# Nanobody substitutions against MraZ

The target was the transcriptional regulator MraZ from Paracoccaceae.

Target sequence: MARRFRGESDHKVDAKGRVSIPASFRRVIEACDPEWTEGLPPRLIIVYGGATRNYLEGFTIEAMDEVDEKIARLPRASGRRRAMERLYSAQVIDTVVDETGRIVLPAKLREKIGLTNMAKFVASGDTFEIWEPDAYDASIEAYGDEDFDPNVDPSIYLDGDYD

Starting nanobody, numbered sequentially: QVQLQESGGGSVQAGGSLKLSCAASGRTFSRYAMGWFRQAPGQDREFVATISWSGRTDYADSVKGRFTISRDNAKNTGYLQMNSLKPEDTAVYYCAALEDVFSQEEDEAEYWGQGTQVTVSS

Predicted starting complex, target first:
Amino acid sequence: MARRFRGESDHKVDAKGRVSIPASFRRVIEACDPEWTEGLPPRLIIVYGGATRNYLEGFTIEAMDEVDEKIARLPRASGRRRAMERLYSAQVIDTVVDETGRIVLPAKLREKIGLTNMAKFVASGDTFEIWEPDAYDASIEAYGDEDFDPNVDPSIYLDGDYD
Amino acid sequence: QVQLQESGGGSVQAGGSLKLSCAASGRTFSRYAMGWFRQAPGQDREFVATISWSGRTDYADSVKGRFTISRDNAKNTGYLQMNSLKPEDTAVYYCAALEDVFSQEEDEAEYWGQGTQVTVSS
Repeated sequence: MARRFRGESDHKVDAKGRVSIPASFRRVIEACDPEWTEGLPPRLIIVYGGATRNYLEGFTIEAMDEVDEKIARLPRASGRRRAMERLYSAQVIDTVVDETGRIVLPAKLREKIGLTNMAKFVASGDTFEIWEPDAYDASIEAYGDEDFDPNVDPSIYLDGDYD
Repeated sequence: QVQLQESGGGSVQAGGSLKLSCAASGRTFSRYAMGWFRQAPGQDREFVATISWSGRTDYADSVKGRFTISRDNAKNTGYLQMNSLKPEDTAVYYCAALEDVFSQEEDEAEYWGQGTQVTVSS
């Protein structure tokens, strides 16, 4: 229950790439770190890969363990497994939330998503996303495909609409 | 809150090997990335290697293939195995606690050790 992220917010990024995360996000990260105890920085993993992604994705230890289990079920020689390993094993950083509630975003990661002085944290279920704020707004406007209309209240999808 | 103590420095002939150790105090060390930097006389401190809390590593190009960084979180200790040493590797070597594996600049370290001298004679 305390293992899902909720909410969105904008936070300042300093010249070294330090940024405070939402306090509620920190609590989820702590709850999903099996080795965490009070006084330790909780661990998280940031996925920075994906050629078409304009965002970073933050994983709890438990969420990444689930991804690792799914990858392990794929055939060792398959292209799908290699692509997933590149994204979720290779193109990541392992980091922590420090004692002051901040994470460090290295320049390489900030450059990839066009981040300068503001970051938007966006909940996405058992993971969260870090965006440049204007890029996030643009991504919402670029929704719209065959099976999704951004102008319709999305709560209709909770009812299992079949047509 | 973290104190770092290097050991294992000394003098060696070119082509030789040394293993440096970095003993840490404080329960939070296992959550930091750890790195080695070095400083030759009259030069800035330069990046050598880093290792994350999960064991991911990065190396300066000048040491790739010759040096191996490792850590033992149960012993609160990091290591730098230096093989095929060259006179150019002569420097004071510093252990650092870092926020992440991409930290390669002196001002990105949270904590420093006092340094240990490595001298490689030709």

All structures and binding effects here were computed, and none has been checked by experiment.

## CDR1 and the target surface around P41

Round 1 substituted R to G at position 27 and R to M at position 31, and the variant was a drop, predicted to bind worse. In the parent, binder R27 hydrogen-bonded to target T37 and the E38 backbone. Binder R31 formed a salt bridge with target D33, hydrogen-bonded to the E35 and P41 backbones, and lay against L40, P41 and R43. Neither replacement could supply arginine's polar interactions, and the variant could not be placed reliably.

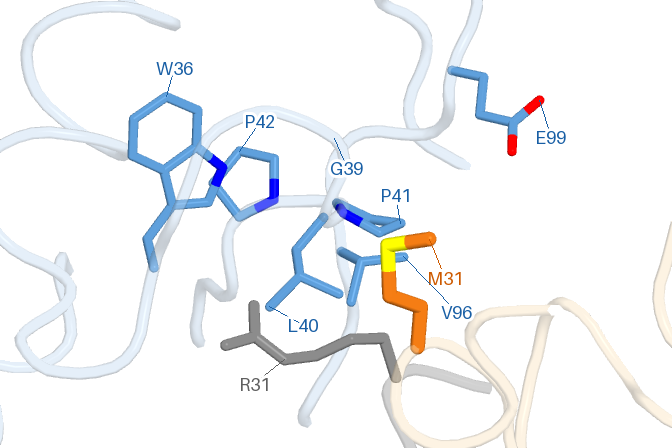
R to M at position 31, overlaid on the parent's pose near target L40 and P41, with the old side chain gray, the new orange and target residues blue. The close-ups each come from a single predicted structure, whose polar contacts are dashed; some don't hold up in repeat predictions, and the text doesn't count them.

Round 2 tried R to H at position 27 and R to W at position 31, and the binder was predicted to hold the target less firmly. Its pose was uncertain, but rings seemed poor substitutes for arginine's flexible reach and charge.

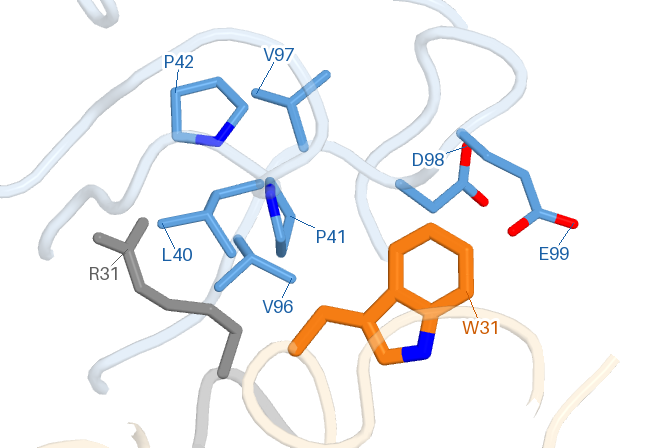
R to W at position 31, with target L40, P41 and V96.

Round 3 paired T to G at position 28 with R to I at position 31, and estimated affinity was lower than the parent's. Binder T28 had rested on target P41. Glycine removed that side chain, isoleucine could not form a salt bridge, and no dependable pose emerged.

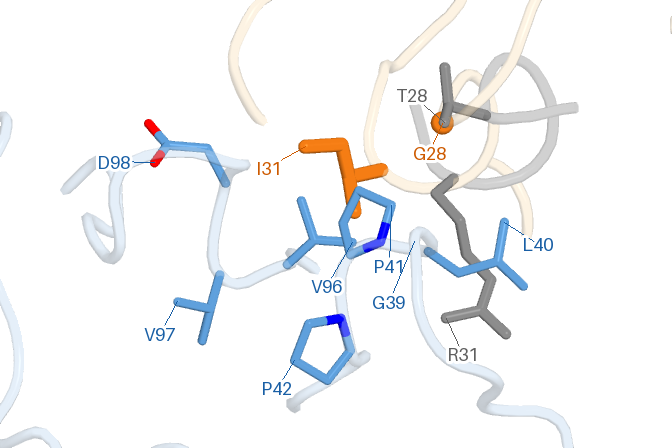
R to I at position 31 and T to G at position 28, overlaid on the parent's pose near target L40 and P41.

## CDR3, CDR2 and the target strand around D94

Round 4 substituted E to P at position 99 and D to G at position 100, making the predicted interaction stronger. Binder E99 had sat near the like-charged target D98, while binder D100 made little contact. The new proline still packed against target V104 and gained a backbone hydrogen bond to T95. Shedding negative charge beside an acidic surface plausibly helped, though the substitutions were not tested separately. This became the parent.

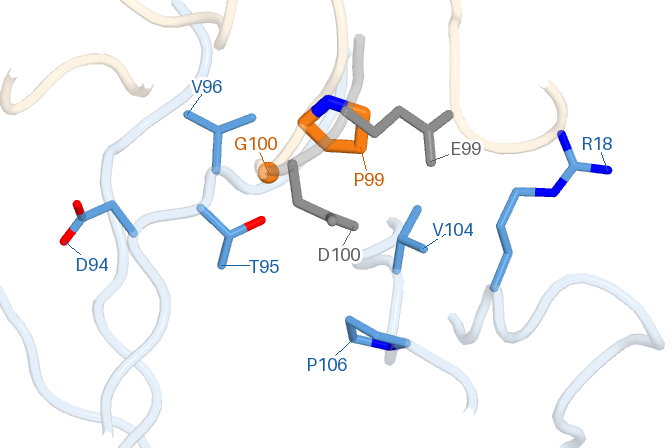
E to P at position 99 and D to G at position 100, with target D94, T95 and V104.

Round 5's variant, S to P at position 52 with S to A at position 54, was dropped for weaker predicted binding. Both binder serines had hydrogen-bonded to target D94. Proline made no lasting contact, alanine only grazed D94, and binder W53, between them, lost its bond to the target T95 backbone.

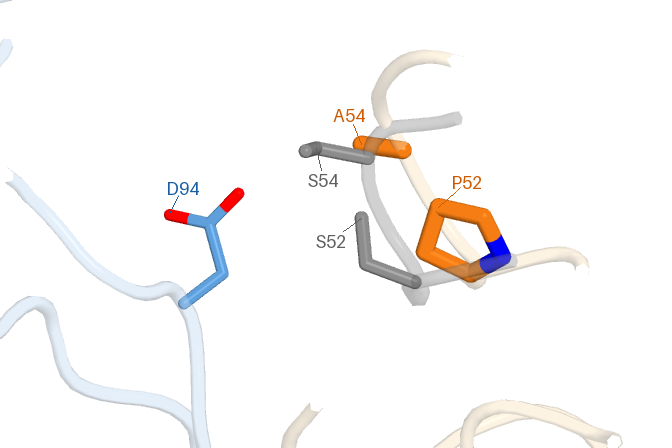
S to P at position 52 and S to A at position 54, with target D94.

## CDR1 together with the other loops

Round 6 combined R to Y at position 31 with S to H at position 54, and the modelled hold was much less firm. The replaced binder residues had bonded to target D33 and D94, so two loops may have been loosened at once. The pose was too uncertain to tell.

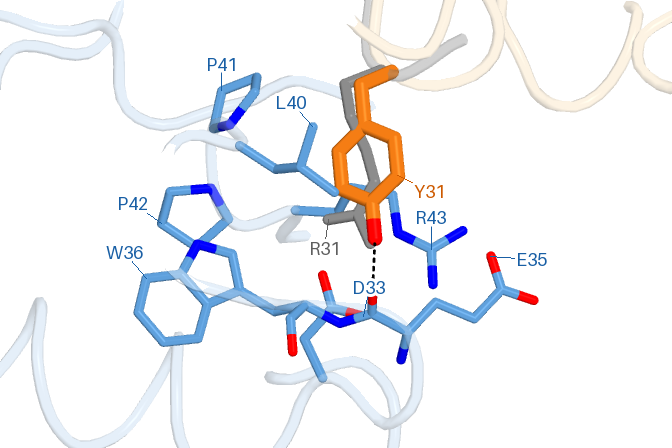
R to Y at position 31, with target D33, E35 and R43.

Round 7 made R to L at position 27, R to V at position 31 and R to L at position 56, and estimated affinity fell far below the parent's. Binder R56 had hydrogen-bonded to the target V92 backbone. Hydrocarbon side chains could replace none of these arginines' polar bonds, and the complex found no convincing arrangement.

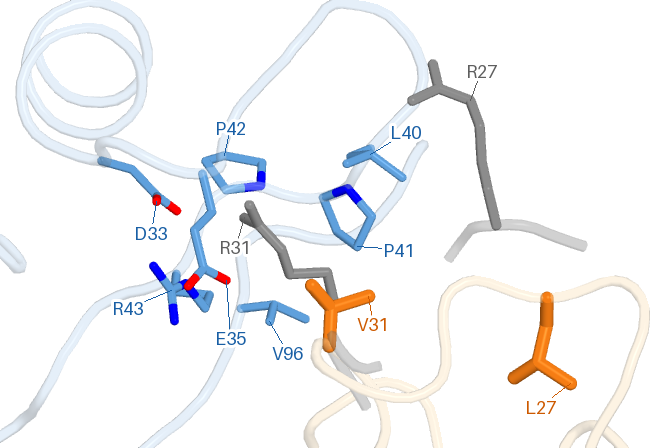
R to V at position 31 and R to L at position 27, with target D33, L40 and P41.

Round 8 used R to Y at position 31 and F to Y at position 102, making the predicted interaction much weaker. Binder F102 had occupied a largely hydrophobic patch of target Y48, I93, P106, K108 and L109. Without a trustworthy pose, any cost of the added hydroxyl could not be separated from losing the arginine.

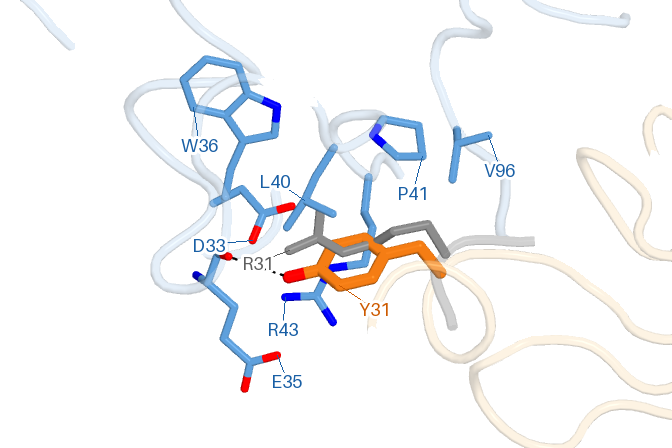
R to Y at position 31, with target D33, L40 and P41.

Round 9's variant, R to L at position 31 with F to W at position 102, was set aside, with far worse predicted binding. Placement was again unreliable. Leucine lacked the charge to pair with target D33, and whether the larger ring fitted remained unknown.

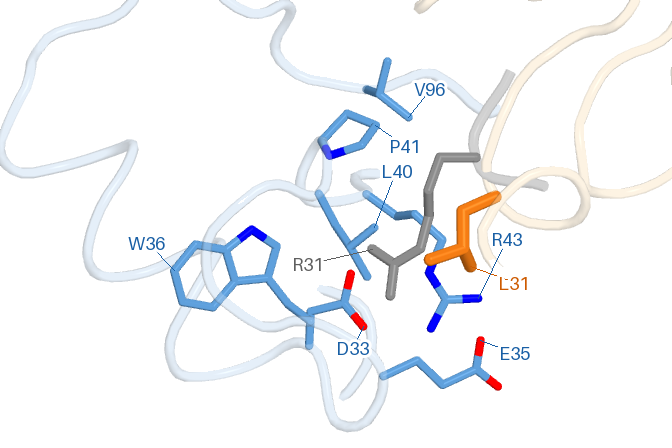
R to L at position 31, with target D33, P41 and R43.

## CDR3 and the surface around target I93 and P106

Round 10 substituted F to L at position 102 and Y to R at position 111, and the binder was predicted to hold about as firmly. The smaller leucine touched only target I93 and P106. Binder R111 turned the tyrosine's hydrogen bond with target E99 into a salt bridge, and binder D107 paired with target K16. These gains may have offset the lost packing, and the parent stayed.

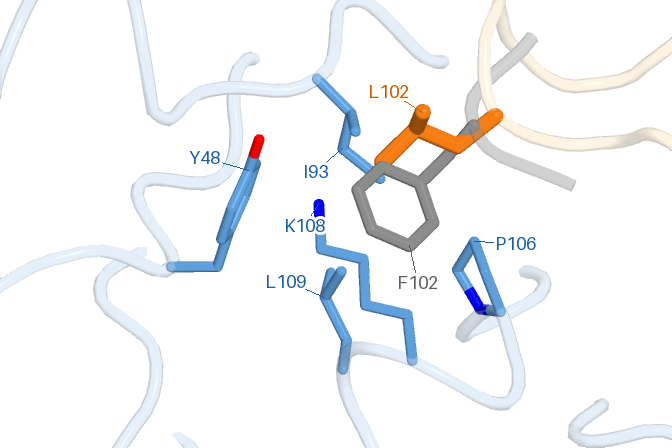
F to L at position 102, with target Y48, I93, P106 and L109.

Round 11 tried Y to M at position 32 and G to N at position 100, and estimated affinity was far higher than the parent's. Binder M32 only brushed target P41, where tyrosine had packed. Binder N100, however, filled space glycine had left, lying against target I93 and T95 and hydrogen-bonding to the V104 backbone. Binder W53 and S54 also gained backbone bonds to target D94. Asparagine seemed the likelier contributor, though it was not isolated. Both substitutions carried forward.

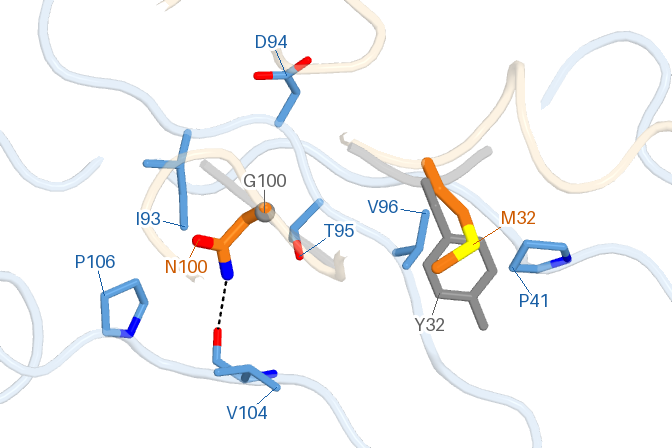
G to N at position 100 and Y to M at position 32, with target P41, I93, T95 and V104.

## The edges of the interface and CDR2

Round 12 made R to W at position 27, T to S at position 28 and Y to R at position 111, weakening the predicted interaction. The binder lost packing on target L40 and P41 from the first two positions. Binder R111 formed no persistent contact this time, so its earlier salt bridge with target E99 was not dependable.

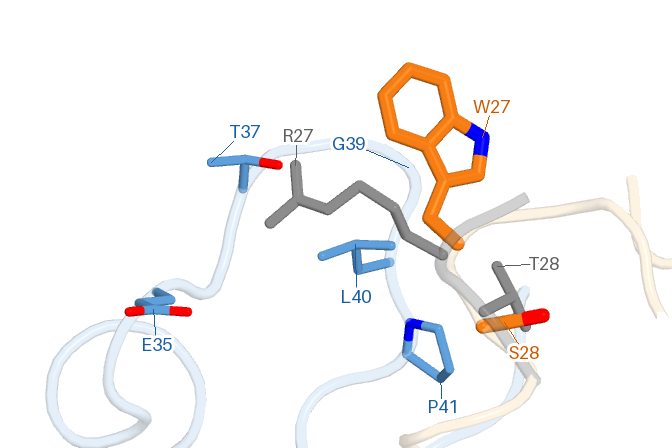
R to W at position 27 and T to S at position 28, with target L40 and P41.

Round 13's variant, S to G at position 52 with E to P at position 110, was a keeper, predicted to bind better, and became the parent. Binder G52 gave up the hydrogen bond to target D94, suggesting it was dispensable. Binder P110 had no stable contact but removed a negative charge near target D98, and binder N100 now reached target P106. These contacts explained the gain only partly.

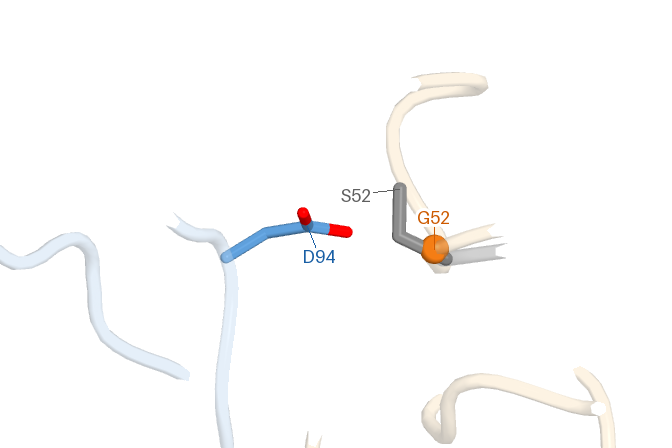
S to G at position 52, with target D94.

Round 14 paired R to Y at position 31 with S to G at position 54, and the modelled hold was less firm. Binder Y31 still packed on target L40, P41 and R43 but lost the D33 salt bridge. Binder G54 kept the backbone bond to target D94 without serine's side-chain bond or packing. Both losses plausibly mattered.

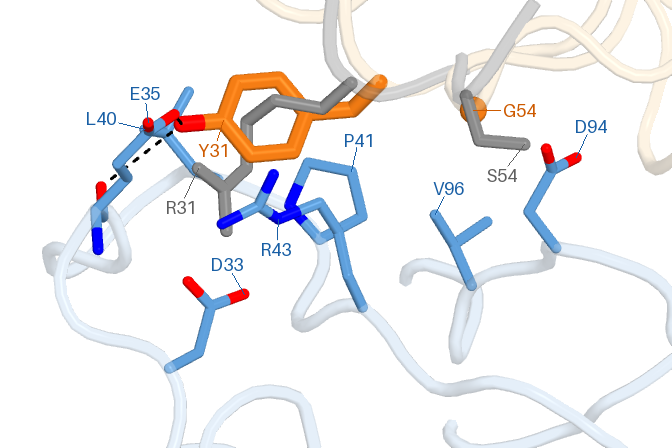
R to Y at position 31 and S to G at position 54, with target D33, P41 and D94.

## The target surface from V96 to P106

Round 15 made M to Y at position 32, S to L at position 103 and P to E at position 110, and estimated affinity exceeded the parent's. The restored binder Y32 packed on target V96 and hydrogen-bonded to target E99. Binder L103 covered target V104 and P106, where serine had made no regular contact, and binder N100 added a bond to target T95. These gains apparently outweighed returning a negative charge beside target D98. All three substitutions carried forward.

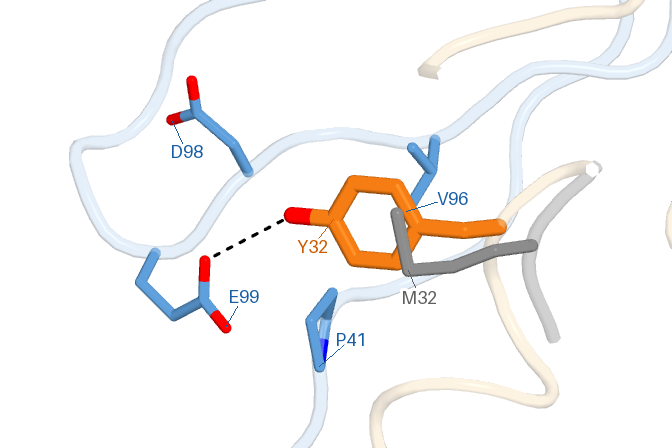
M to Y at position 32, with target V96 and E99.

Round 16 tried Y to F at position 32, S to M at position 54 and L to Y at position 103, making the predicted interaction much weaker. Binder F32 and M54 lacked the hydroxyls that had bonded to target E99 and D94, and binder N100 and Y111 lost hydrogen bonds too. Binder Y103 gained bonds to the target K16 and L105 backbones, so its own contacts did not explain the decline.

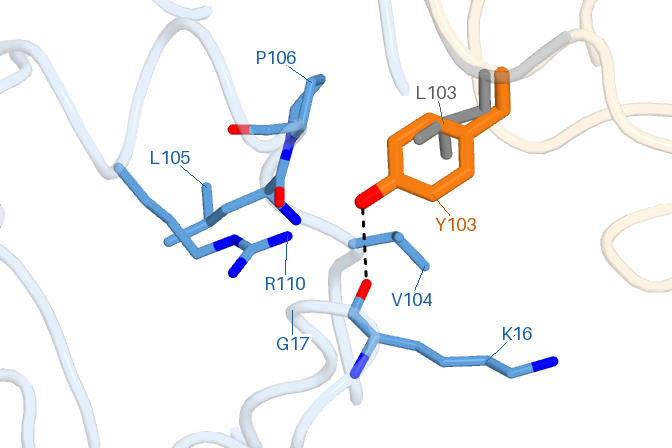
L to Y at position 103, with target K16, V104, L105 and P106.

Round 17's variant, N to L at position 100 with D to N at position 107, was a drop, predicted to bind far worse. Binder L100 packed on target T95 and P106 but lost asparagine's hydrogen bonds, and neutral binder N107 lost the salt bridge to target K16. The CDR2 backbone bonds to target D94 also vanished. Similar bulk apparently could not replace polar pairing.

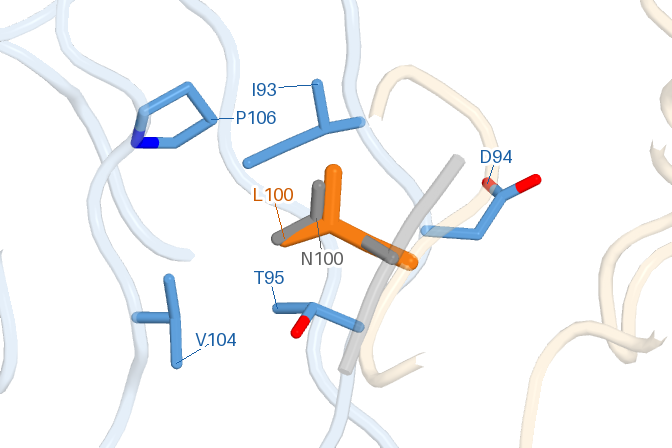
N to L at position 100, with target I93, T95 and V104.

## What the target favors

The best design came from round 15 and was predicted to bind far better than the start, with a confidently modelled interface. It differed by binder G52, P99, N100 and L103.

Final sequence: QVQLQESGGGSVQAGGSLKLSCAASGRTFSRYAMGWFRQAPGQDREFVATIGWSGRTDYADSVKGRFTISRDNAKNTGYLQMNSLKPEDTAVYYCAALPNVFLQEEDEAEYWGQGTQVTVSS

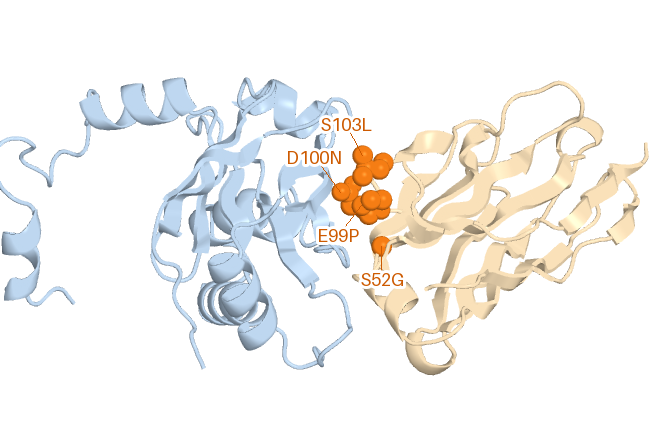
The final complex, with the target pale blue, the binder pale orange and side chains that differ from the start as orange spheres.

The predictions favored binder R31 for pairing with target D33, and binder Y32, with its hydroxyl, at target V96 and E99. In CDR2, they favored W53 packed against target R43, I45 and I61, beside a small hydrogen-bonding S54 at target D94. In CDR3, they favored P99 and polar N100 along target T95 and V104, hydrophobic F102 and L103 around target P106, and acidic D107 opposite target K16.

They argued against replacing binder R27, R31 or S54, since every variant doing so fared worse, and against exchanging the interface's polar partners for hydrophobic bulk. Charge near target D98 gave mixed evidence, as binder E110 was tolerated. Every round changed several residues, so these single-position preferences remain inferences.